Researcher: How does a binder grip a site where exposed backbone and a glycine-rich loop lie beside a helix bearing charged and aromatic side chains? That is the problem posed by this SMP-LTD domain-containing protein from Mycobacteriaceae.

The target sequence is: MAVQPQHEYMSYEEFGRRFFEVAVSEERVADAIGGIAGEAFDMGPIAQGPGGLAKVTARVQIKHPVVARTLGEEITFAIRIPLEIDMTLDLRIDRPRFMVFGEINLTATARAAHPLLLVIDVKTPRSSDIAIHVTSSSIRAELLRIVANVDGEIRRFIAHHVAGEINGADAKVIDIGTRIASAWTGV

The starting minibinder, 86 residues long, is: SNWTEEEIKEYKRLKKENREAEDIFFERWSEYFKAKGKLNKSGNGGDEELKKEYEKKKKEMEKALKEWNEARTKYQSLEIELKAKE

Predicted starting complex, target first:
């Protein structure tokens, strides 16, 4: 052969798949939902125990998402969002305060939509997507029981908050048509 | 179980009322969160009607939290009492 092609050509279908793979990186997904990171919010007070005399409050710190991409028929993402939970129990005579850790595990799918949109479709968070990790080495057994009594309420509260934050994230939708127009005319 | 039929009925009633109060609270929380979001998007000055709506939803959410705590207390107090019989 006298001359090799200067470029390796591909099909439009292969180009489209490659475009999606480049456009929906793990970093872009993490940035798209990363606005929830660094926000602390308070839960409670929740009445607990005999006569409702104990009060439980928690301050939840949402950490930056960690994203793992899986290529296949669809491009999917496993999204892990670490949580730090600062618990305060007001017993009237004592106010123990302790830290627990948790995580939110979400899934998302990259989708193409009309007219020329790239959409990161995040499944709505549920309480079952949230784990709260408490070890006997981190708190006393009495406090572990108290966490267990409000665990469901804490997870439900976090799920509601995070669902609201994710649904409001502007960066989940990328208008490809607009970006192409800007590139051709912005010079 | 040493619980009478009337005690079982009352326990089930209080458990249901606690769950209903919890559900109402989360409804008010969602409404409050939406109102807060609308106010924040209106910019620094904010619309006076948006501020009024935010304060209304905040008060409704706080009332629902208080009512949930009351229902929770009744439910848990009876549960403790009945479990002491076992």
């Amino acid at each position: 052969m006298a001359v090799q092609p200067q470029h390796e050509y591909m099909s439009y279908e292969e180009f489209g798949r490659r475009f999606f793979e480049v456009a929906v990186s793990e970093e872009r997904v993490a940035d798209a939902i990363g606005g929830i990171a660094g926000e602390a919010f308070d839960m409670g007070p929740i009445a607990q125990g005999p006569g409702g005399l104990a009060k439980v409050t928690a301050r939840v710190q949402i950490k930056h998402p960690v994203v793992a991409r899986t290529l296949g028929e669809e491009i999917t993402f496993a999204i892990r969002i670490p949580l730090e939970i600062d618990m305060t129990l007001d017993l009237r005579i004592d106010r123990p305060r302790f830290m627990v850790f948790g995580e939110i595990n979400l899934t998302a799918t990259a989708r193409a939509a009309h007219p020329l949109l790239l959409v990161i479709d995040v499944k709505t968070p549920r309480s079952s997507d949230i784990a709260i990790h408490v070890t006997s080495s981190s708190i006393r057994a009495e406090l572990l029981r108290i966490v267990a009594n409000v665990d469901g309420e804490i997870r439900r509260f976090i799920a509601h908050h995070v669902a609201g934050e994710i649904n409001g994230a502007d960066a989940k939708v990328i208008d490809i048509g607009t970006r192409i127009a800007s590139a051709w005319t912005g010079v | 179980s040493n619980w009478t039929e009337e005690e079982i009925k009352e326990y089930k009633r209080l458990k249901k009322e606690n769950r209903e109060a919890e559900d109402i609270f989360f409804e008010r929380w969602s409404e409050y969160f939406k109102a807060k979001g609308k106010l924040n998007k209106s910019g620094n000055g904010g619309d006076e009607e948006l501020k009024k709506e935010y304060e209304k939803k905040k008060k409704e959410m706080e009332k629902a939290l208080k009512e949930w705590n009351e229902a929770r207390t009744k439910y848990q107090s009876l549960e403790i009492e009945l479990k002491a019989k076992e």

Modeller: All structures and binding effects here are computed, and none is measured. Each round is compared with the template, meaning the best design so far.

Researcher: Is the Leu65Ser variant, changed in the binder's second helix, a weaker or stronger partner for the target?

Modeller: Much weaker, by prediction. Leu65 only grazes the target's Gly44 and Pro45, yet serine leaves no reliable bound arrangement. So light a contact does not explain so large a loss.

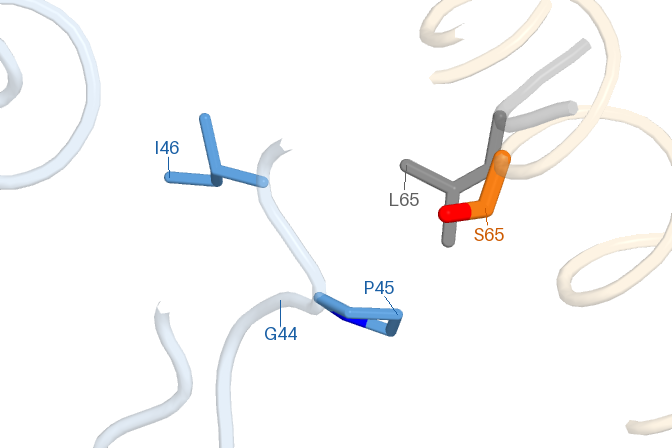
Leu65Ser near target Gly44, Pro45 and Ile46, with the old side chain gray, the new one orange and target residues blue. Here and below, any dashes link polar atoms that lie close in one sampled model; only those that persist from model to model count as bonds in the text.

Researcher: Is Thr73Asn, in the same helix, a poorer binder than the template?

Modeller: Yes, it is predicted to be far poorer. Thr73 rests against the target's Gly51 and Gly52, whereas the asparagine variant has no dependable placement. A longer, more polar side chain may fit badly against this loop.

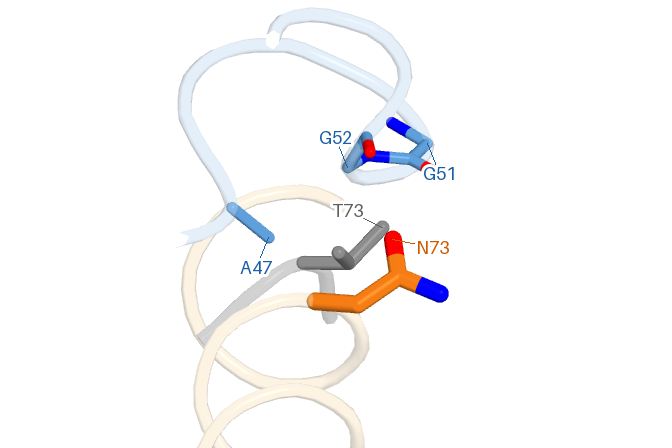
Thr73Asn beside target Ala47, Gly51 and Gly52.

Researcher: Does Arg19Lys, in the first helix, impair binding?

Modeller: Yes, predicted binding is badly impaired, and the complex becomes uncertain. Arg19 lies near the target's Arg156, a like charge. Lysine is also positive, so the contacts offer no clear explanation.

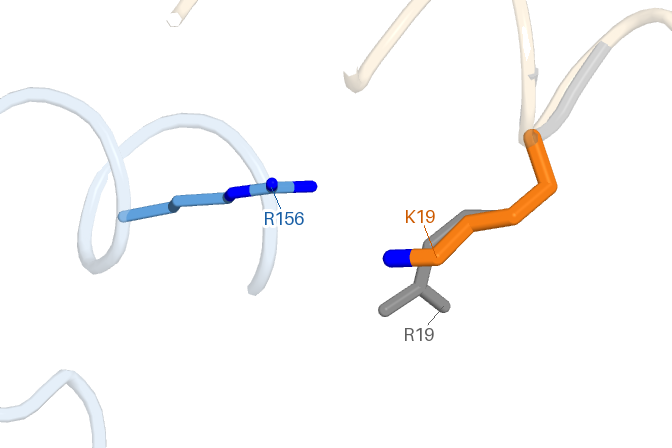
Arg19Lys overlaid on the template's pose near target Arg156.

Researcher: Does Asn69Tyr, in the second helix, make a weaker or stronger partner?

Modeller: Far weaker, the prediction suggests. Asn69 hydrogen-bonds to the backbone of target Pro45 and Ala47 while nestling against Ile46 and Ala47. Tyrosine yields no convincing complex, probably because it cannot reproduce the small amide's bonds.

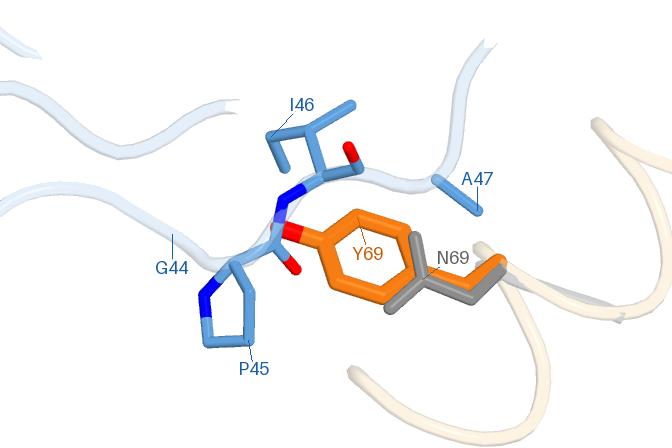
Asn69Tyr overlaid on the template's pose beside target Pro45, Ile46 and Ala47.

Researcher: Is Arg72Glu, one turn along, a poorer binder than the template?

Modeller: Yes, far poorer as modelled, with no settled placement. Arg72 lies against target Ile46, hydrogen-bonds to Gln48 and the backbone of Ala47 and Asn149, and forms a salt bridge with Glu153. Glutamate cannot donate those bonds and would probably repel Glu153.

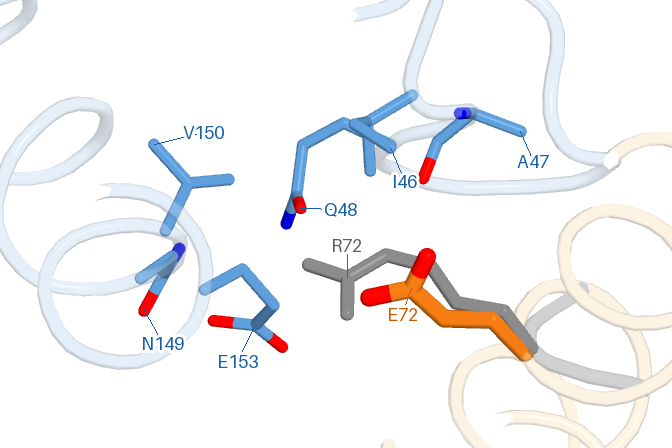
Arg72Glu overlaid on the template's pose among target Ile46, Ala47, Gln48, Asn149 and Glu153.

Researcher: Does Phe26Glu, in the first helix, impair binding?

Modeller: Yes, computed binding falls sharply. Phe26 presses against Arg156, Phe157 and His160 on the target's helix. The glutamate variant finds no reliable fit, plausibly because a carboxylate cannot replace that broad nonpolar face.

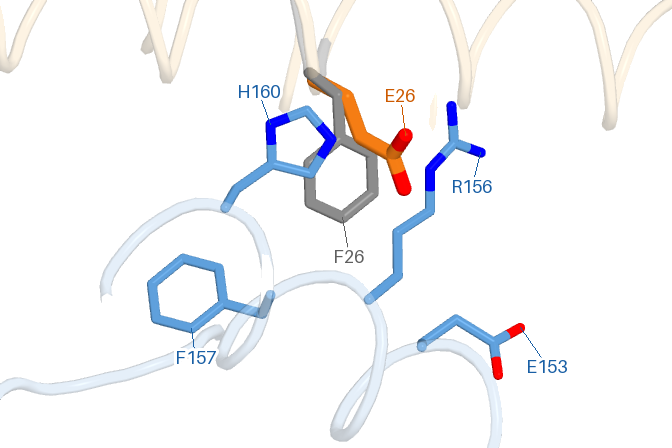
Phe26Glu overlaid on the template's pose against target Arg156, Phe157 and His160.

Researcher: Back in the second helix, is Asn69Lys a weaker or stronger partner?

Modeller: It is expected to be much weaker, and its position on the target is unresolved. Lysine can donate hydrogen bonds, but probably lacks the geometry that lets asparagine pair with the target's backbone.

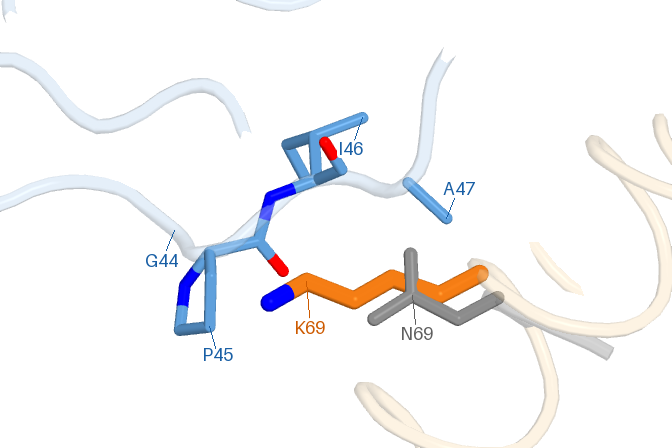
Asn69Lys overlaid on the template's pose beside target Pro45, Ile46 and Ala47.

Researcher: Is Arg72Leu a poorer binder than the template?

Modeller: Yes, far poorer in the prediction, with no trustworthy complex. Leucine is uncharged and cannot make arginine's polar contacts, which suggests that avoiding repulsion from target Glu153 is not enough.

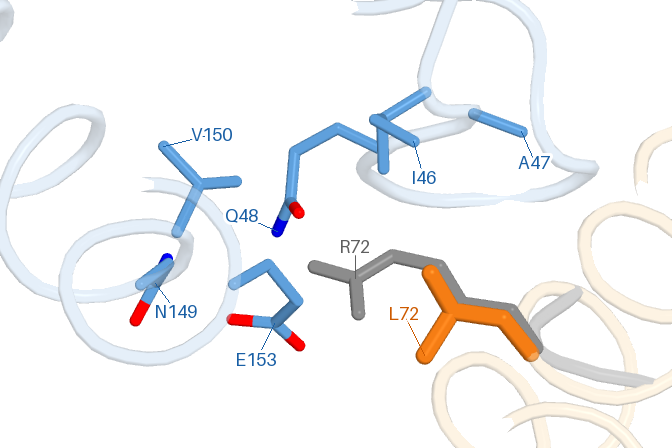
Arg72Leu overlaid on the template's pose near target Ile46, Gln48 and Glu153.

Researcher: Does Ile80Glu, late in the second helix, impair binding?

Modeller: Yes, modelled binding suffers greatly. Ile80 covers Pro50 in the target's loop, while the variant has no clear placement. Proline's nonpolar ring presumably offers a charged group little in return for shedding water.

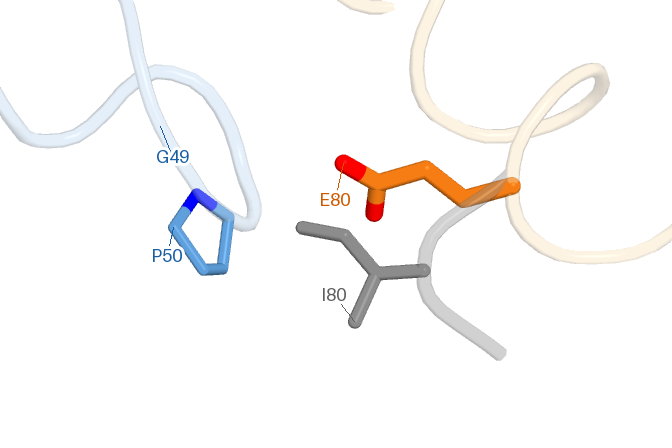
Ile80Glu beside target Gly49 and Pro50.

Researcher: Is Gly37Lys, in the first helix, a weaker or stronger partner?

Modeller: Stronger, by prediction. Gly37 has no consistent contact, whereas lysine reaches the target's Glu165 and forms a salt bridge. That pairing probably helps, and replacing glycine may also steady the helix. This variant replaces the starting design as the template.

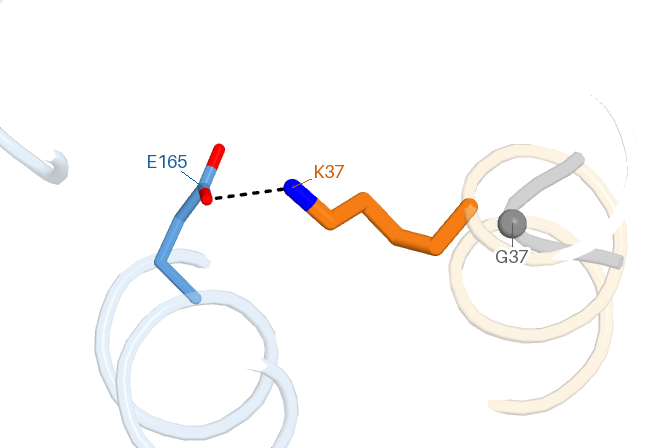
Gly37Lys near target Glu165.

Researcher: Is Asn69Val, in the second helix, a poorer binder than this template?

Modeller: Yes, far poorer as computed, without a dependable fit. Valine is close to asparagine in size, but its side chain cannot hydrogen-bond. Together with tyrosine and lysine, it points to a need for the amide's bonds to the target's backbone.

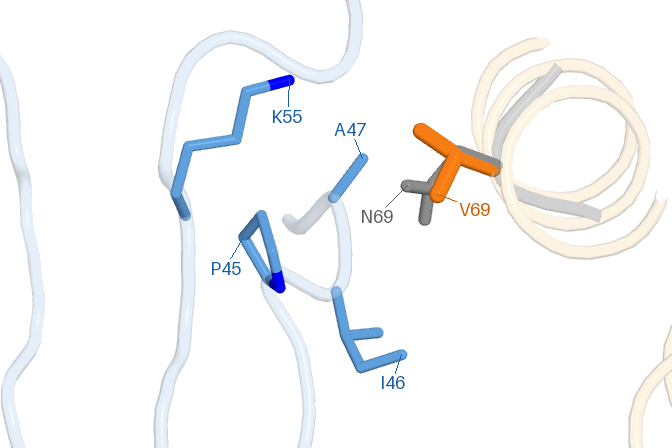
Asn69Val overlaid on the template's pose near target Pro45, Ile46, Ala47 and Lys55.

Researcher: Does the neighbouring change Trp68Ala impair binding?

Modeller: Yes, severely, according to the prediction. In the template, Trp68 leans on target Ile46 and Glu153. Alanine leaves the complex uncertain, probably because a methyl group fills too little of that space.

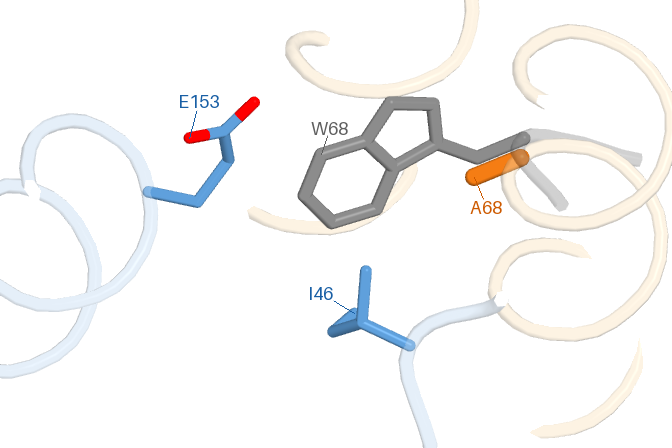
Trp68Ala overlaid on the template's pose beside target Ile46 and Glu153.

Researcher: Is Arg72Met a weaker or stronger partner?

Modeller: Much weaker in the model, with no secure placement. Methionine is long and flexible but lacks arginine's charge and hydrogen-bond donors. All three replacements suggest that the polar links to target Ala47, Gln48 and Glu153 matter.

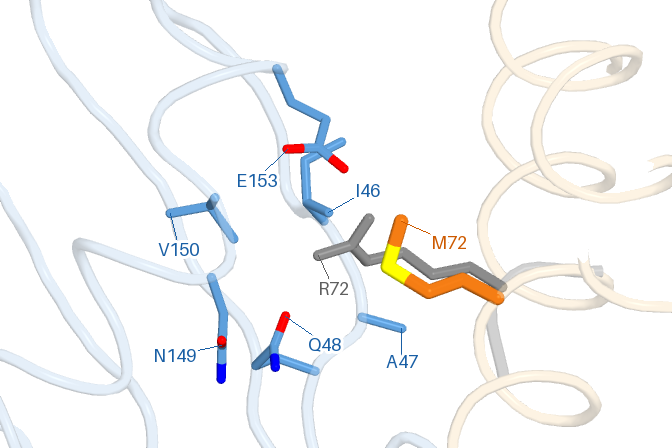
Arg72Met overlaid on the template's pose among target Ile46, Ala47, Gln48 and Glu153.

Researcher: Is Trp68Tyr a poorer binder than the template?

Modeller: No, it is predicted to bind better, and it becomes the template, keeping Lys37. Tyrosine stays against target Ile46 but gives up Glu153. Binder Arg72 now lies against Glu153, and binder Phe26 reaches target Met43.

The binder's Glu22 is no longer close to the like-charged Glu153, although its Asp23 loses a salt bridge to target Arg156 and its Phe33 loses touch with target Glu165. A smaller aromatic ring may preserve the packing that alanine lacks while letting its neighbours settle.

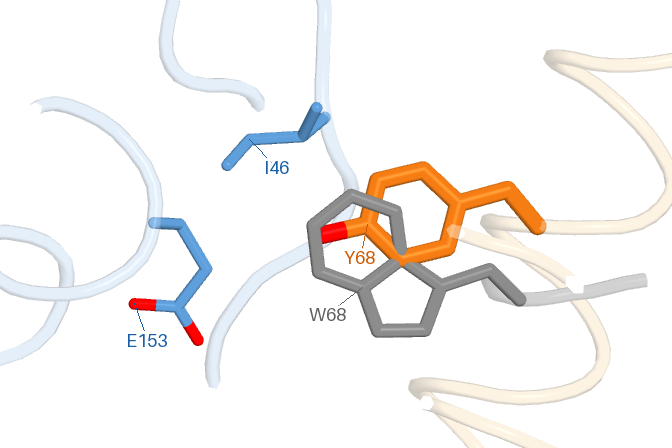
Trp68Tyr beside target Ile46 and Glu153.

Researcher: Does Phe33Gln, in the first helix, impair binding?

Modeller: Yes, predicted binding drops steeply. Phe33 sits against target His161, while glutamine makes no lasting contact. The binder's Phe26 also loses target Met43, and its Ser30 loses a hydrogen bond to target His160.

Binder Phe25 gains contact with target Phe157, and one like-charge pairing replaces another as binder Arg19 leaves target Arg156 and binder Glu22 nears target Glu153. The ring at position 33 may help seat the whole helix.

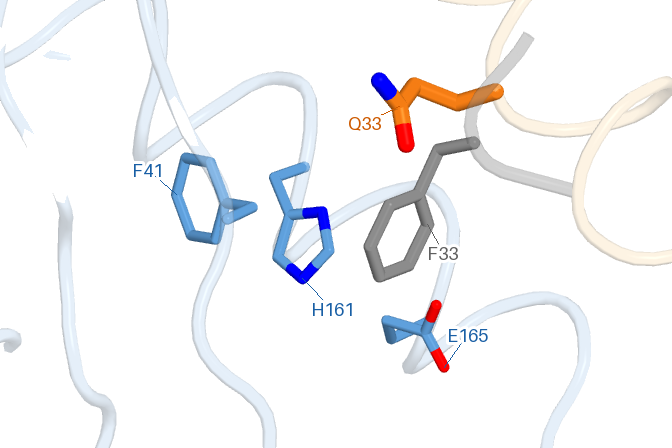
Phe33Gln near target Phe41, His161 and Glu165.

Researcher: Is Phe25Tyr, in the same helix, a weaker or stronger partner?

Modeller: Stronger, as modelled, so the change is kept. Phe25 has no persistent target contact in the template, but tyrosine hydrogen-bonds to the backbone of target Gly44. Binder Leu65 also settles against Gly44. These gains plausibly outweigh binder Glu22 again approaching target Glu153.

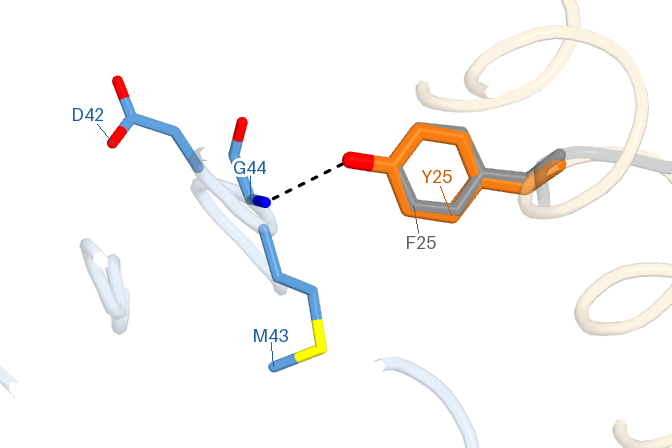
Phe25Tyr beside target Asp42, Met43 and Gly44.

Researcher: Which design ranks best overall?

Modeller: The one combining Gly37Lys, Trp68Tyr and Phe25Tyr. It is predicted to bind far better than the start, with a confidently modelled interface.

Its sequence is: SNWTEEEIKEYKRLKKENREAEDIYFERWSEYFKAKKKLNKSGNGGDEELKKEYEKKKKEMEKALKEYNEARTKYQSLEIELKAKE

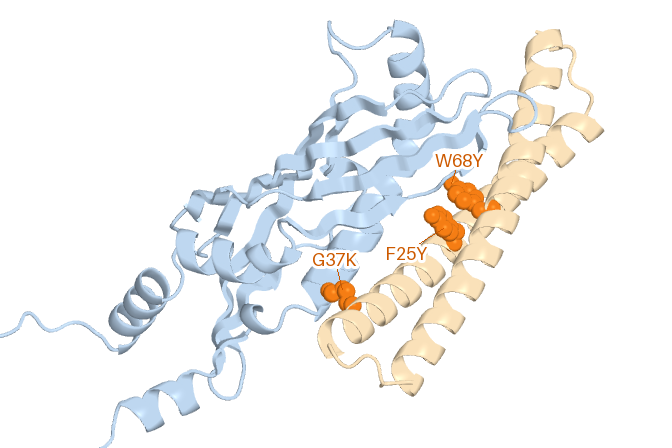
The whole final complex, with the target pale blue, the binder pale orange and side chains that differ from the start shown as orange spheres.

Researcher: What does this target want from a binder?

Modeller: On the binder's second helix, the predictions favor a small amide at 69 for the backbone of target Pro45 and Ala47, and arginine at 72 to link target Ala47, Gln48 and Glu153. Around these, they favor an aromatic ring at 68 against target Ile46, with tyrosine ahead of tryptophan, compact threonine at 73 against target Gly51, and nonpolar isoleucine at 80 over target Pro50.

On the first helix, they favor phenylalanines at 26 and 33 against the target's helix, tyrosine at 25 for the backbone of target Gly44, and lysine at 37 opposite target Glu165. They also favor keeping the binder's Arg19 and Leu65, for less clear reasons. They argue against putting polar or tiny side chains in place of the nonpolar packing residues, and against trading the hydrogen bonds at 69 and 72 for side chains that offer only bulk or reach.